Scientist: The target is coatomer subunit delta from rosids.

Target sequence: MVVLAASIVSKSGKALVSRQYVDMSRIRIEGLLAAFPKLVGMGKQHTYIETENVRYVYQPIESLFLLLVTTKKSNILEDLRTLTMISKLVHEYSMSLDEEGIGRANFELNFAFDEVISLGYKESVTVA

Starting binder: SPQERREEALLEELRAAVRSGSLERVERALAAMGQYREGGVAWANSKLSPRAFREAARLYRQFKRAQ

Modelled complex:
Amino acid sequence: MVVLAASIVSKSGKALVSRQYVDMSRIRIEGLLAAFPKLVGMGKQHTYIETENVRYVYQPIESLFLLLVTTKKSNILEDLRTLTMISKLVHEYSMSLDEEGIGRANFELNFAFDEVISLGYKESVTVA
Amino acid sequence: SPQERREEALLEELRAAVRSGSLERVERALAAMGQYREGGVAWANSKLSPRAFREAARLYRQFKRAQ
């Protein structure tokens, strides 16, 4: 899998919803999400930002960010299409595109992310 | 298979939780599947098969509509 996580975060990097597709600690994923707004504030990129270890593919959604955290080897065009599809689902499930509206739909959004990513590609495999 | 049996048991518990109408029971069943709320954030690290995941999503939507 080349997508590590799909998340909705505030402009400050506070996670509201996060679905991870690889094994990583909560501290790790929280750190990745918290680092993101600092990078966007530096104005380096239009739709994605690469670091030494990961790529952030993102779009603003009103006062929030919709974000895919990927490996640097991920197909950026596919990820941008995935992000667009997920954006449509966020609008569908959320009564408002702020912390309150996202919070009310939080579990539904986590399930919806897998509808899109399961249809695209997914690295994680459940094992007994 | 062992994995299929485990997934079916998780789904069976979620179905029972949804039938009961209890939010607490539904959230416990979801947490067992890797879908949980902590610190005001909905986290998901589930490794269910795509089939089992879609069924879980269907059941949760059923629950929410009944709320």

All structures and binding effects here are computed predictions, not laboratory measurements.

Is P2S+A57Y likely to strengthen binding? Binder P2, in the first helix, makes no steady contact, while A57, in the third, rests against target F111.

Colleague: No, it probably weakens it. Y57 keeps F111, reaches target A112 and hydrogen-bonds to E115, but binder K64 loses its hydrogen bond to the target's R104 backbone. The larger ring may shift the helix, though neither change is isolated.

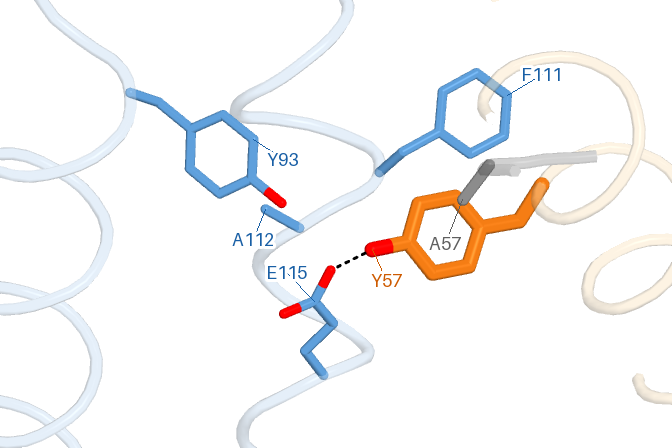
A57Y beside target Y93, F111, A112 and E115, with the old side chain gray, the new orange and the target blue. In every panel, a dashed line is a polar contact in that particular model; some don't hold up in repeat predictions, and the text doesn't count them.

Scientist: Is P2E+V41T worth pursuing? V41, in the binder's second strand, touches target A15 and L16.

Colleague: Yes, it is predicted to bind better and becomes the best design so far. T41 hydrogen-bonds to the target's A15 backbone, which valine's side chain cannot do. That may explain the gain, since E2 makes no steady contact, but the changes come together.

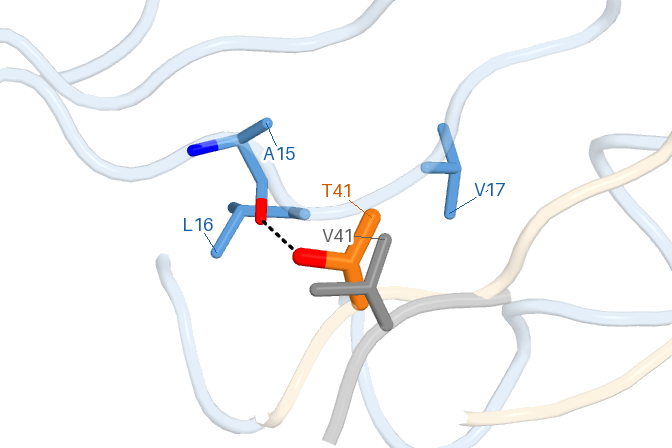
V41T beside target A15, L16 and V17.

Scientist: Does E38Q+N45Y strengthen or weaken predicted binding? E38, in the first strand, forms a salt bridge with target R26, and loop residue N45 grazes target R19 and Q20.

Colleague: It weakens it greatly, leaving no reliable placement for the binder. Losing the charge opposite R26 or crowding the loop could be responsible.

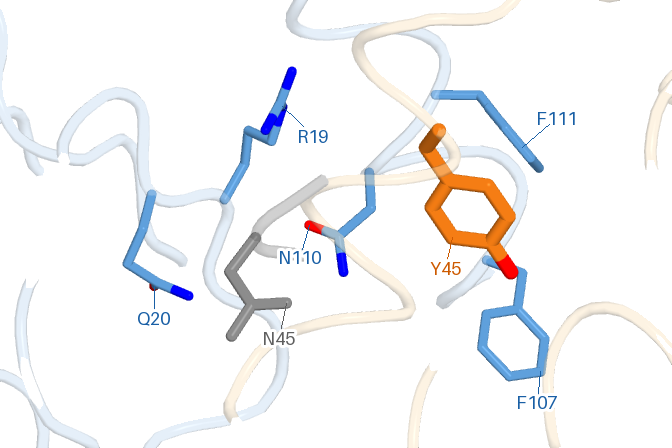
N45Y, overlaid on the earlier pose, with target R19, Q20, F107, N110 and F111.

Scientist: Is A42V likely to help? A42's backbone pairs with target L16 and S18 and hydrogen-bonds to N110, and the residue also touches N106.

Colleague: No, it probably weakens binding. V42 keeps those bonds and adds contact with target F107 and N110, but binder A44 loses a backbone hydrogen bond to target Q20. Valine may nudge the strand in this setting.

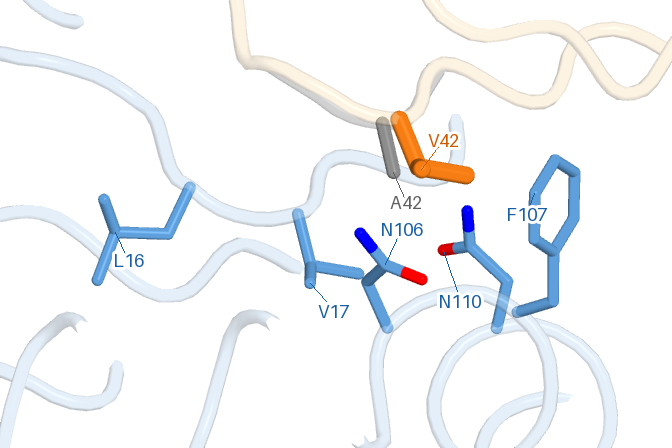
A42V beside target L16, V17, N106, F107 and N110.

Scientist: Is A44D worth pursuing? Binder A44 pairs its backbone with target S18 and Q20 and lies against R19 and N110.

Colleague: Yes, predicted binding is far better, making this the best design so far. D44 keeps the pairing and adds a salt bridge to target R19, which binder S46 now hydrogen-bonds through its side chain. Placing a negative charge beside that arginine probably drives the gain.

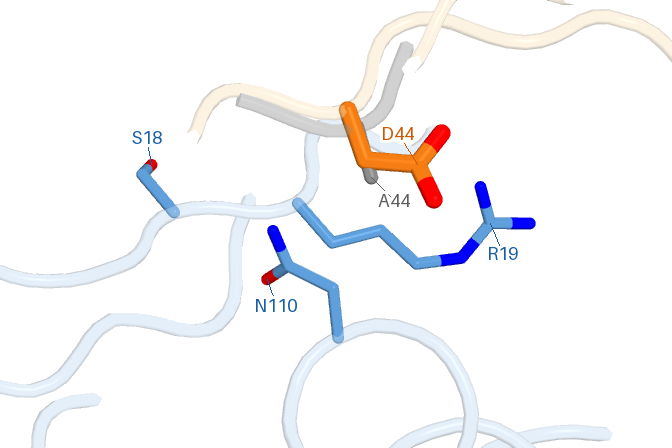
A44D beside target S18, R19 and N110.

Scientist: With D44 present, does A42V strengthen or weaken binding? A42 now touches target F107 too.

Colleague: It is predicted to weaken it sharply. V42 presses against target N110 but loses the backbone hydrogen bond to it. Binder R37 and R61 also lose hydrogen bonds to target N106 and Y93, suggesting that the extra bulk disturbs the surrounding fit here.

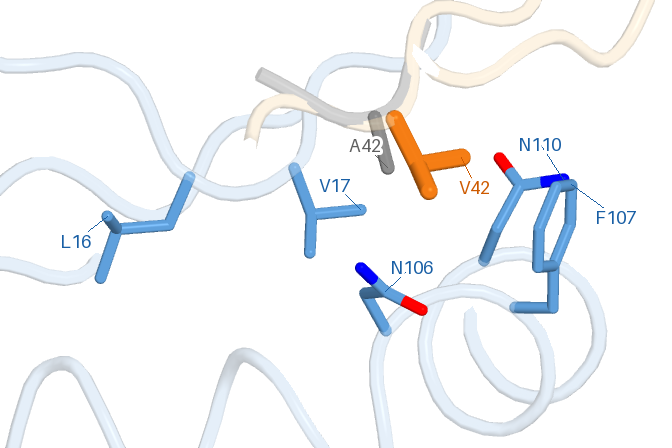
A42V with target L16, V17, N106, F107 and N110.

Scientist: Is A32P+E38D+F53K likely to strengthen binding? A32, in the second helix, has no steady contact, and E38 pairs with target R26. F53, in the third helix, lies against target R19, F111 and D114.

Colleague: No, it probably weakens it greatly, and no trustworthy pose emerges. Proline may break the helix, and lysine replaces an aromatic ring with a positive charge near R19, but their effects can't be separated from that of E38D.

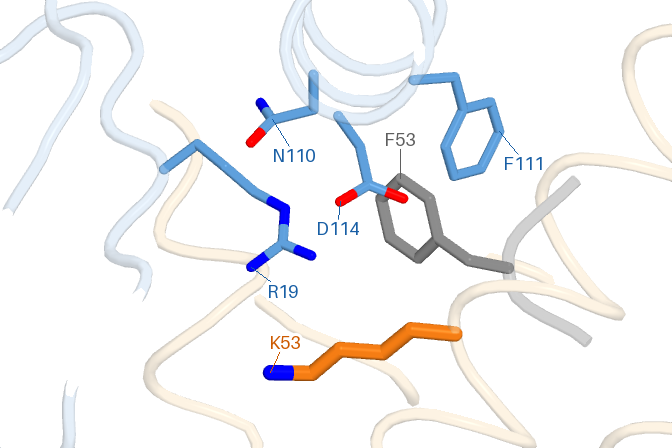
F53K with target R19, N110, F111 and D114.

Scientist: Is Q35I worth pursuing? Q35, in the first strand, touches target F107.

Colleague: Not alone, as it is predicted to bind worse. I35 reaches both target F107 and F111, which would seem to suit a hydrophobic side chain. The contacts don't explain the decline.

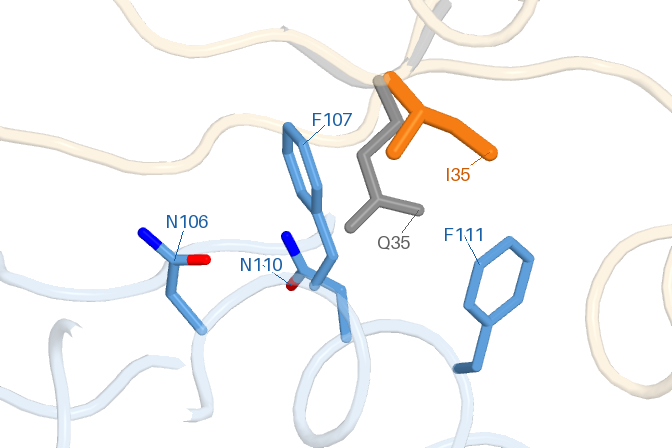
Q35I beside target N106, F107, N110 and F111.

Scientist: What about Q35I+E38D+A42V? The old residues are Q35 against target F107, E38 bridging to R26, and A42 along the target strand beside N106 and F107.

Colleague: It is predicted to strengthen binding and becomes the best design so far. I35 spans target F107 and F111, D38 keeps the R26 salt bridge, and V42 touches N106, F107 and N110. Q35I and A42V each hurt alone, so the changes may fit only together, perhaps helped by the shorter acid. E38D has no solo mutant to settle that.

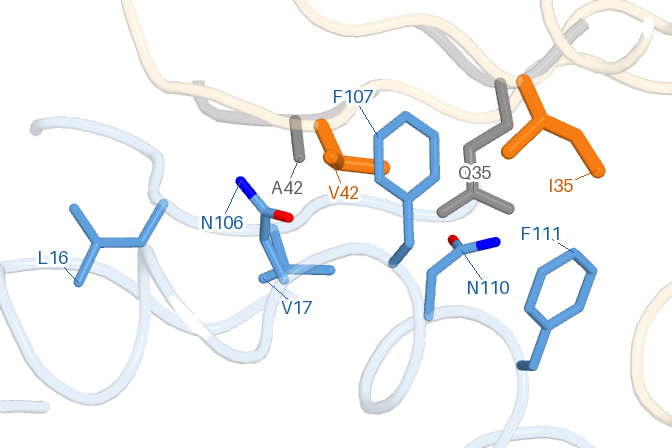
A42V and Q35I with target L16, V17, N106, F107, N110 and F111.

Scientist: Is D38W+W43D+D44L likely to strengthen binding? D38 and D44 form salt bridges with target R26 and R19. W43, in the second strand, nestles among target A15, S18, R26, I29, E30 and L33.

Colleague: No, it probably weakens it drastically, and the binder's position becomes uncertain. The mutant removes both acids and puts a charge where a large ring met a partly hydrophobic surface. Any of these could be costly.

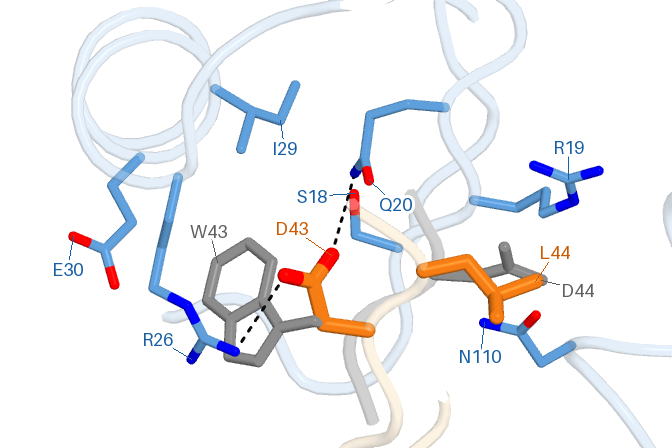
D44L and W43D with target S18, R19, Q20, R26, I29, E30 and N110.

Scientist: Is S46I worth pursuing? S46, in the loop after that strand, hydrogen-bonds to target R19.

Colleague: No, predicted binding is worse. I46 touches target Q20 and Y21 instead, and binder K47 loses its salt bridge with target D23. The new packing apparently doesn't repay the lost polar contacts.

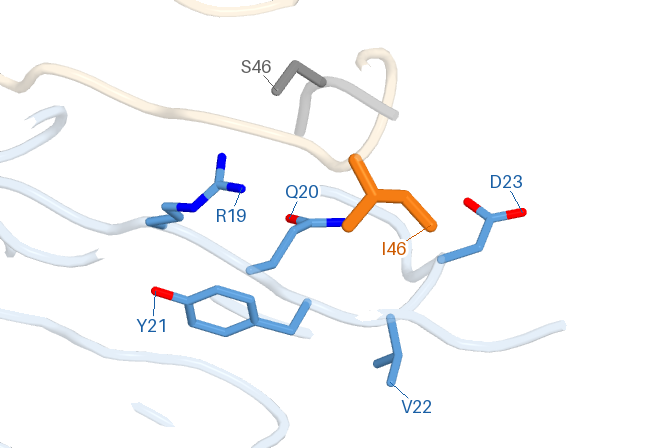
S46I beside target R19, Q20, Y21, V22 and D23.

Scientist: Does E27Q+D44G strengthen or weaken binding? E27, in the second helix, touches target F107, while D44 engages target R19 and N110.

Colleague: It is predicted to weaken it greatly. Q27 only brushes F107, and G44 retains just the backbone pairing. Losing the R19 salt bridge is the likelier cause, and glycine may also loosen the strand.

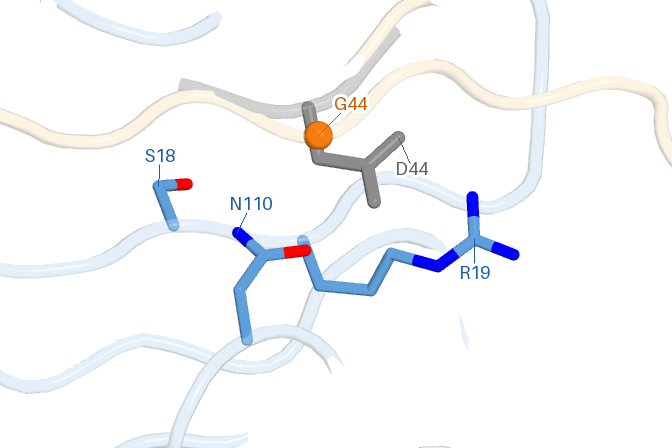
D44G beside target S18, R19 and N110.

Scientist: Is D38E+R54A+Y60L likely to help? D38 pairs with target R26. In the third helix, R54 has no steady contact and Y60 lies against target F107, E108 and F111.

Colleague: No, it is probably neutral and isn't kept. E38 preserves the salt bridge, A54 stays out of contact, and L60 touches the same residues as tyrosine. Similar chemistry seems sufficient, though opposing effects could cancel.

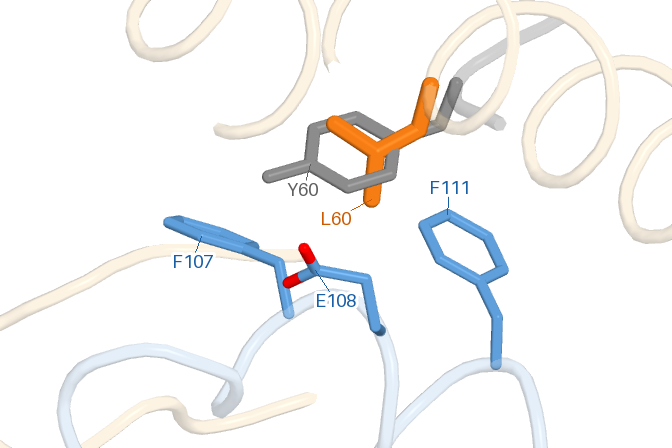
Y60L beside target F107, E108 and F111.

Scientist: Is Y36E+A57I worth pursuing? Y36, in the first strand, hydrogen-bonds to target R26, and A57 touches target F111.

Colleague: No, it is expected to bind worse. E36 gains a salt bridge with R26 and I57 reaches target D114, but binder A56 loses contact with F111. As with tyrosine, bulk at 57 may displace the helix, although neither change at 57 is isolated.

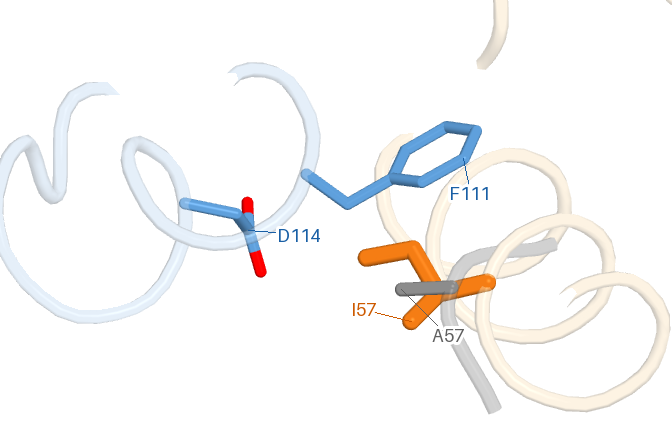
A57I beside target F111 and D114.

Scientist: Does D44M+F53Q strengthen or weaken binding? D44 bridges to target R19, and F53 touches target R19, F111 and D114.

Colleague: The prediction is much weaker binding. M44 reaches F111 but cannot form the salt bridge, while Q53 hydrogen-bonds to D114 and leaves R19 and F111. This spot seems to prefer the acid and the aromatic ring.

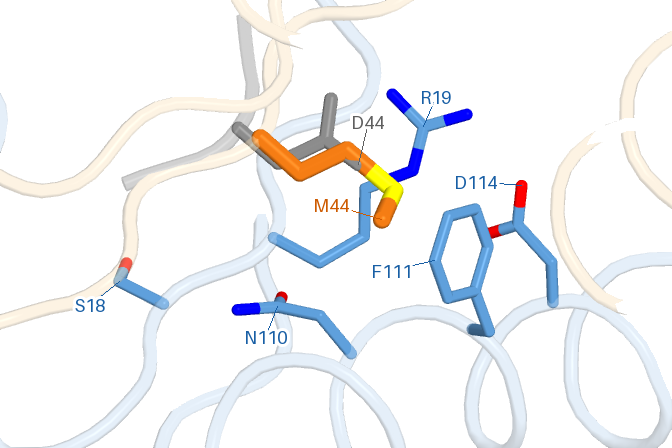
D44M beside target S18, R19, N110, F111 and D114.

Scientist: Is I35G+D38S likely to strengthen binding? I35 covers target F107 and F111, and D38 pairs with target R26.

Colleague: No, it probably weakens it a great deal. G35 makes no steady contact, S38 hardly reaches R26, and binder Y36 loses its hydrogen bond there. The first strand appears to lose both its hydrophobic and its charged hold.

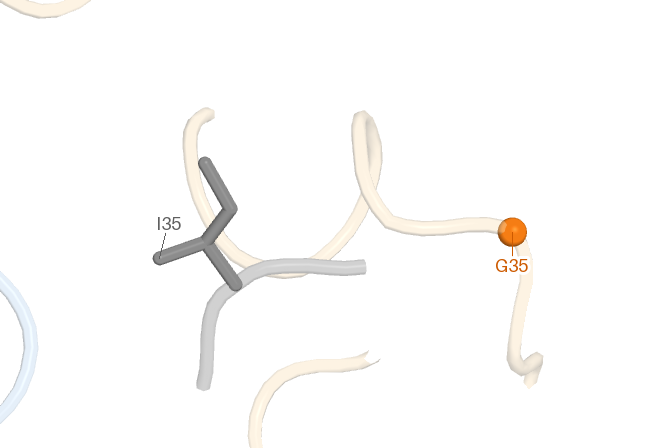
I35G, with the old binder overlaid on the new pose and no target residue near enough to draw.

Scientist: Is E27R+R54K worth pursuing? E27 touches target F107, and R54 has no steady partner.

Colleague: Not for binding, which is predicted to stay about the same, so it isn't kept. R27 skims F107 and K54 remains free. Tolerating a charge reversal suggests that position 27 contributes little.

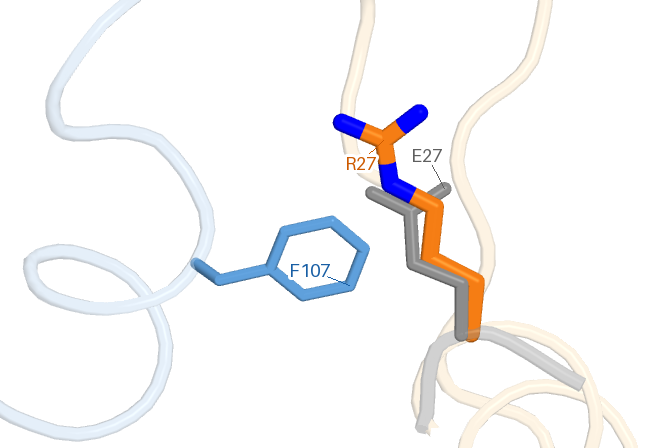
E27R beside target F107.

Scientist: Does E27F+D44A strengthen or weaken binding? E27 lies against target F107, while D44 has its R19 salt bridge and a hydrogen bond to target N110.

Colleague: It is predicted to weaken it. F27 still touches F107, but A44 loses both polar interactions, and binder S46 and K47 lose theirs with target R19 and D23. This fits the earlier gain from A44D alone.

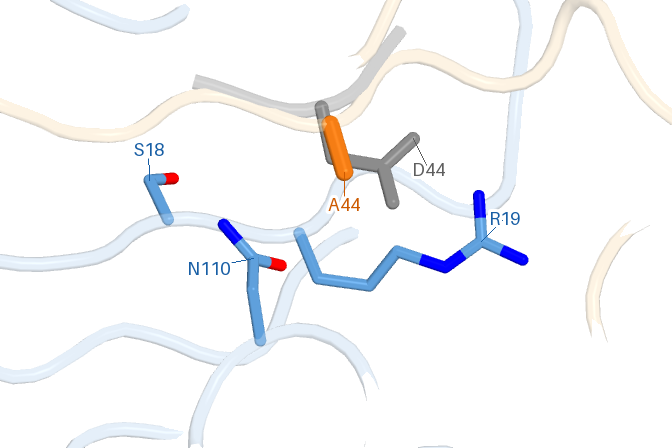
D44A beside target S18, R19 and N110.

Scientist: Which design is best overall, and what does this target want?

Colleague: The best carries P2E+Q35I+E38D+V41T+A42V+A44D. It is predicted to bind far better than the start, with a confidently modelled interface.

Final binder: SEQERREEALLEELRAAVRSGSLERVERALAAMGIYRDGGTVWDNSKLSPRAFREAARLYRQFKRAQ

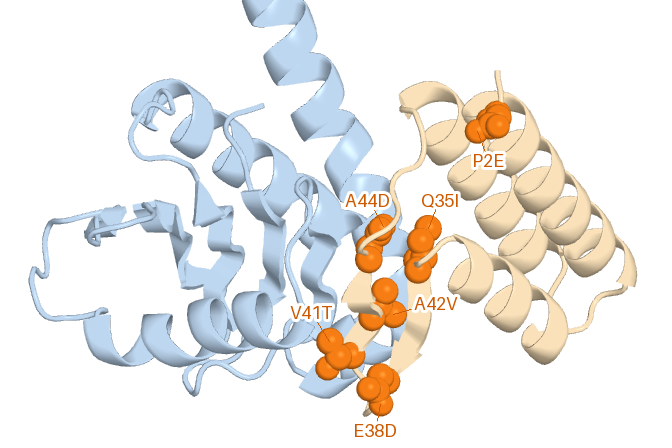
The final complex, with the target pale blue, the binder pale orange and the changed side chains as orange spheres.

Colleague: The predictions favor a binder strand at 42 to 44 pairing with target L16, S18 and Q20. Aspartate at 44, facing target R19, has the clearest support, aided by a small hydrogen-bonding serine at 46. They also favor an acid at 38 for target R26, threonine at 41 for the A15 backbone, and the large W43 against I29 and L33, though these rest on combined changes.

Target F107 and F111 suit hydrophobic cover from binder L30, I35, F53 and tyrosine or leucine at 60, with a small alanine at 57. I35 and V42 are favored only in the combination that includes D38. Binder positions 27 and 54 look tolerant.

The predictions argue against removing the acids, putting polar residues at 43 or 53, or adding bulk at 46 or 57 merely to gain contacts.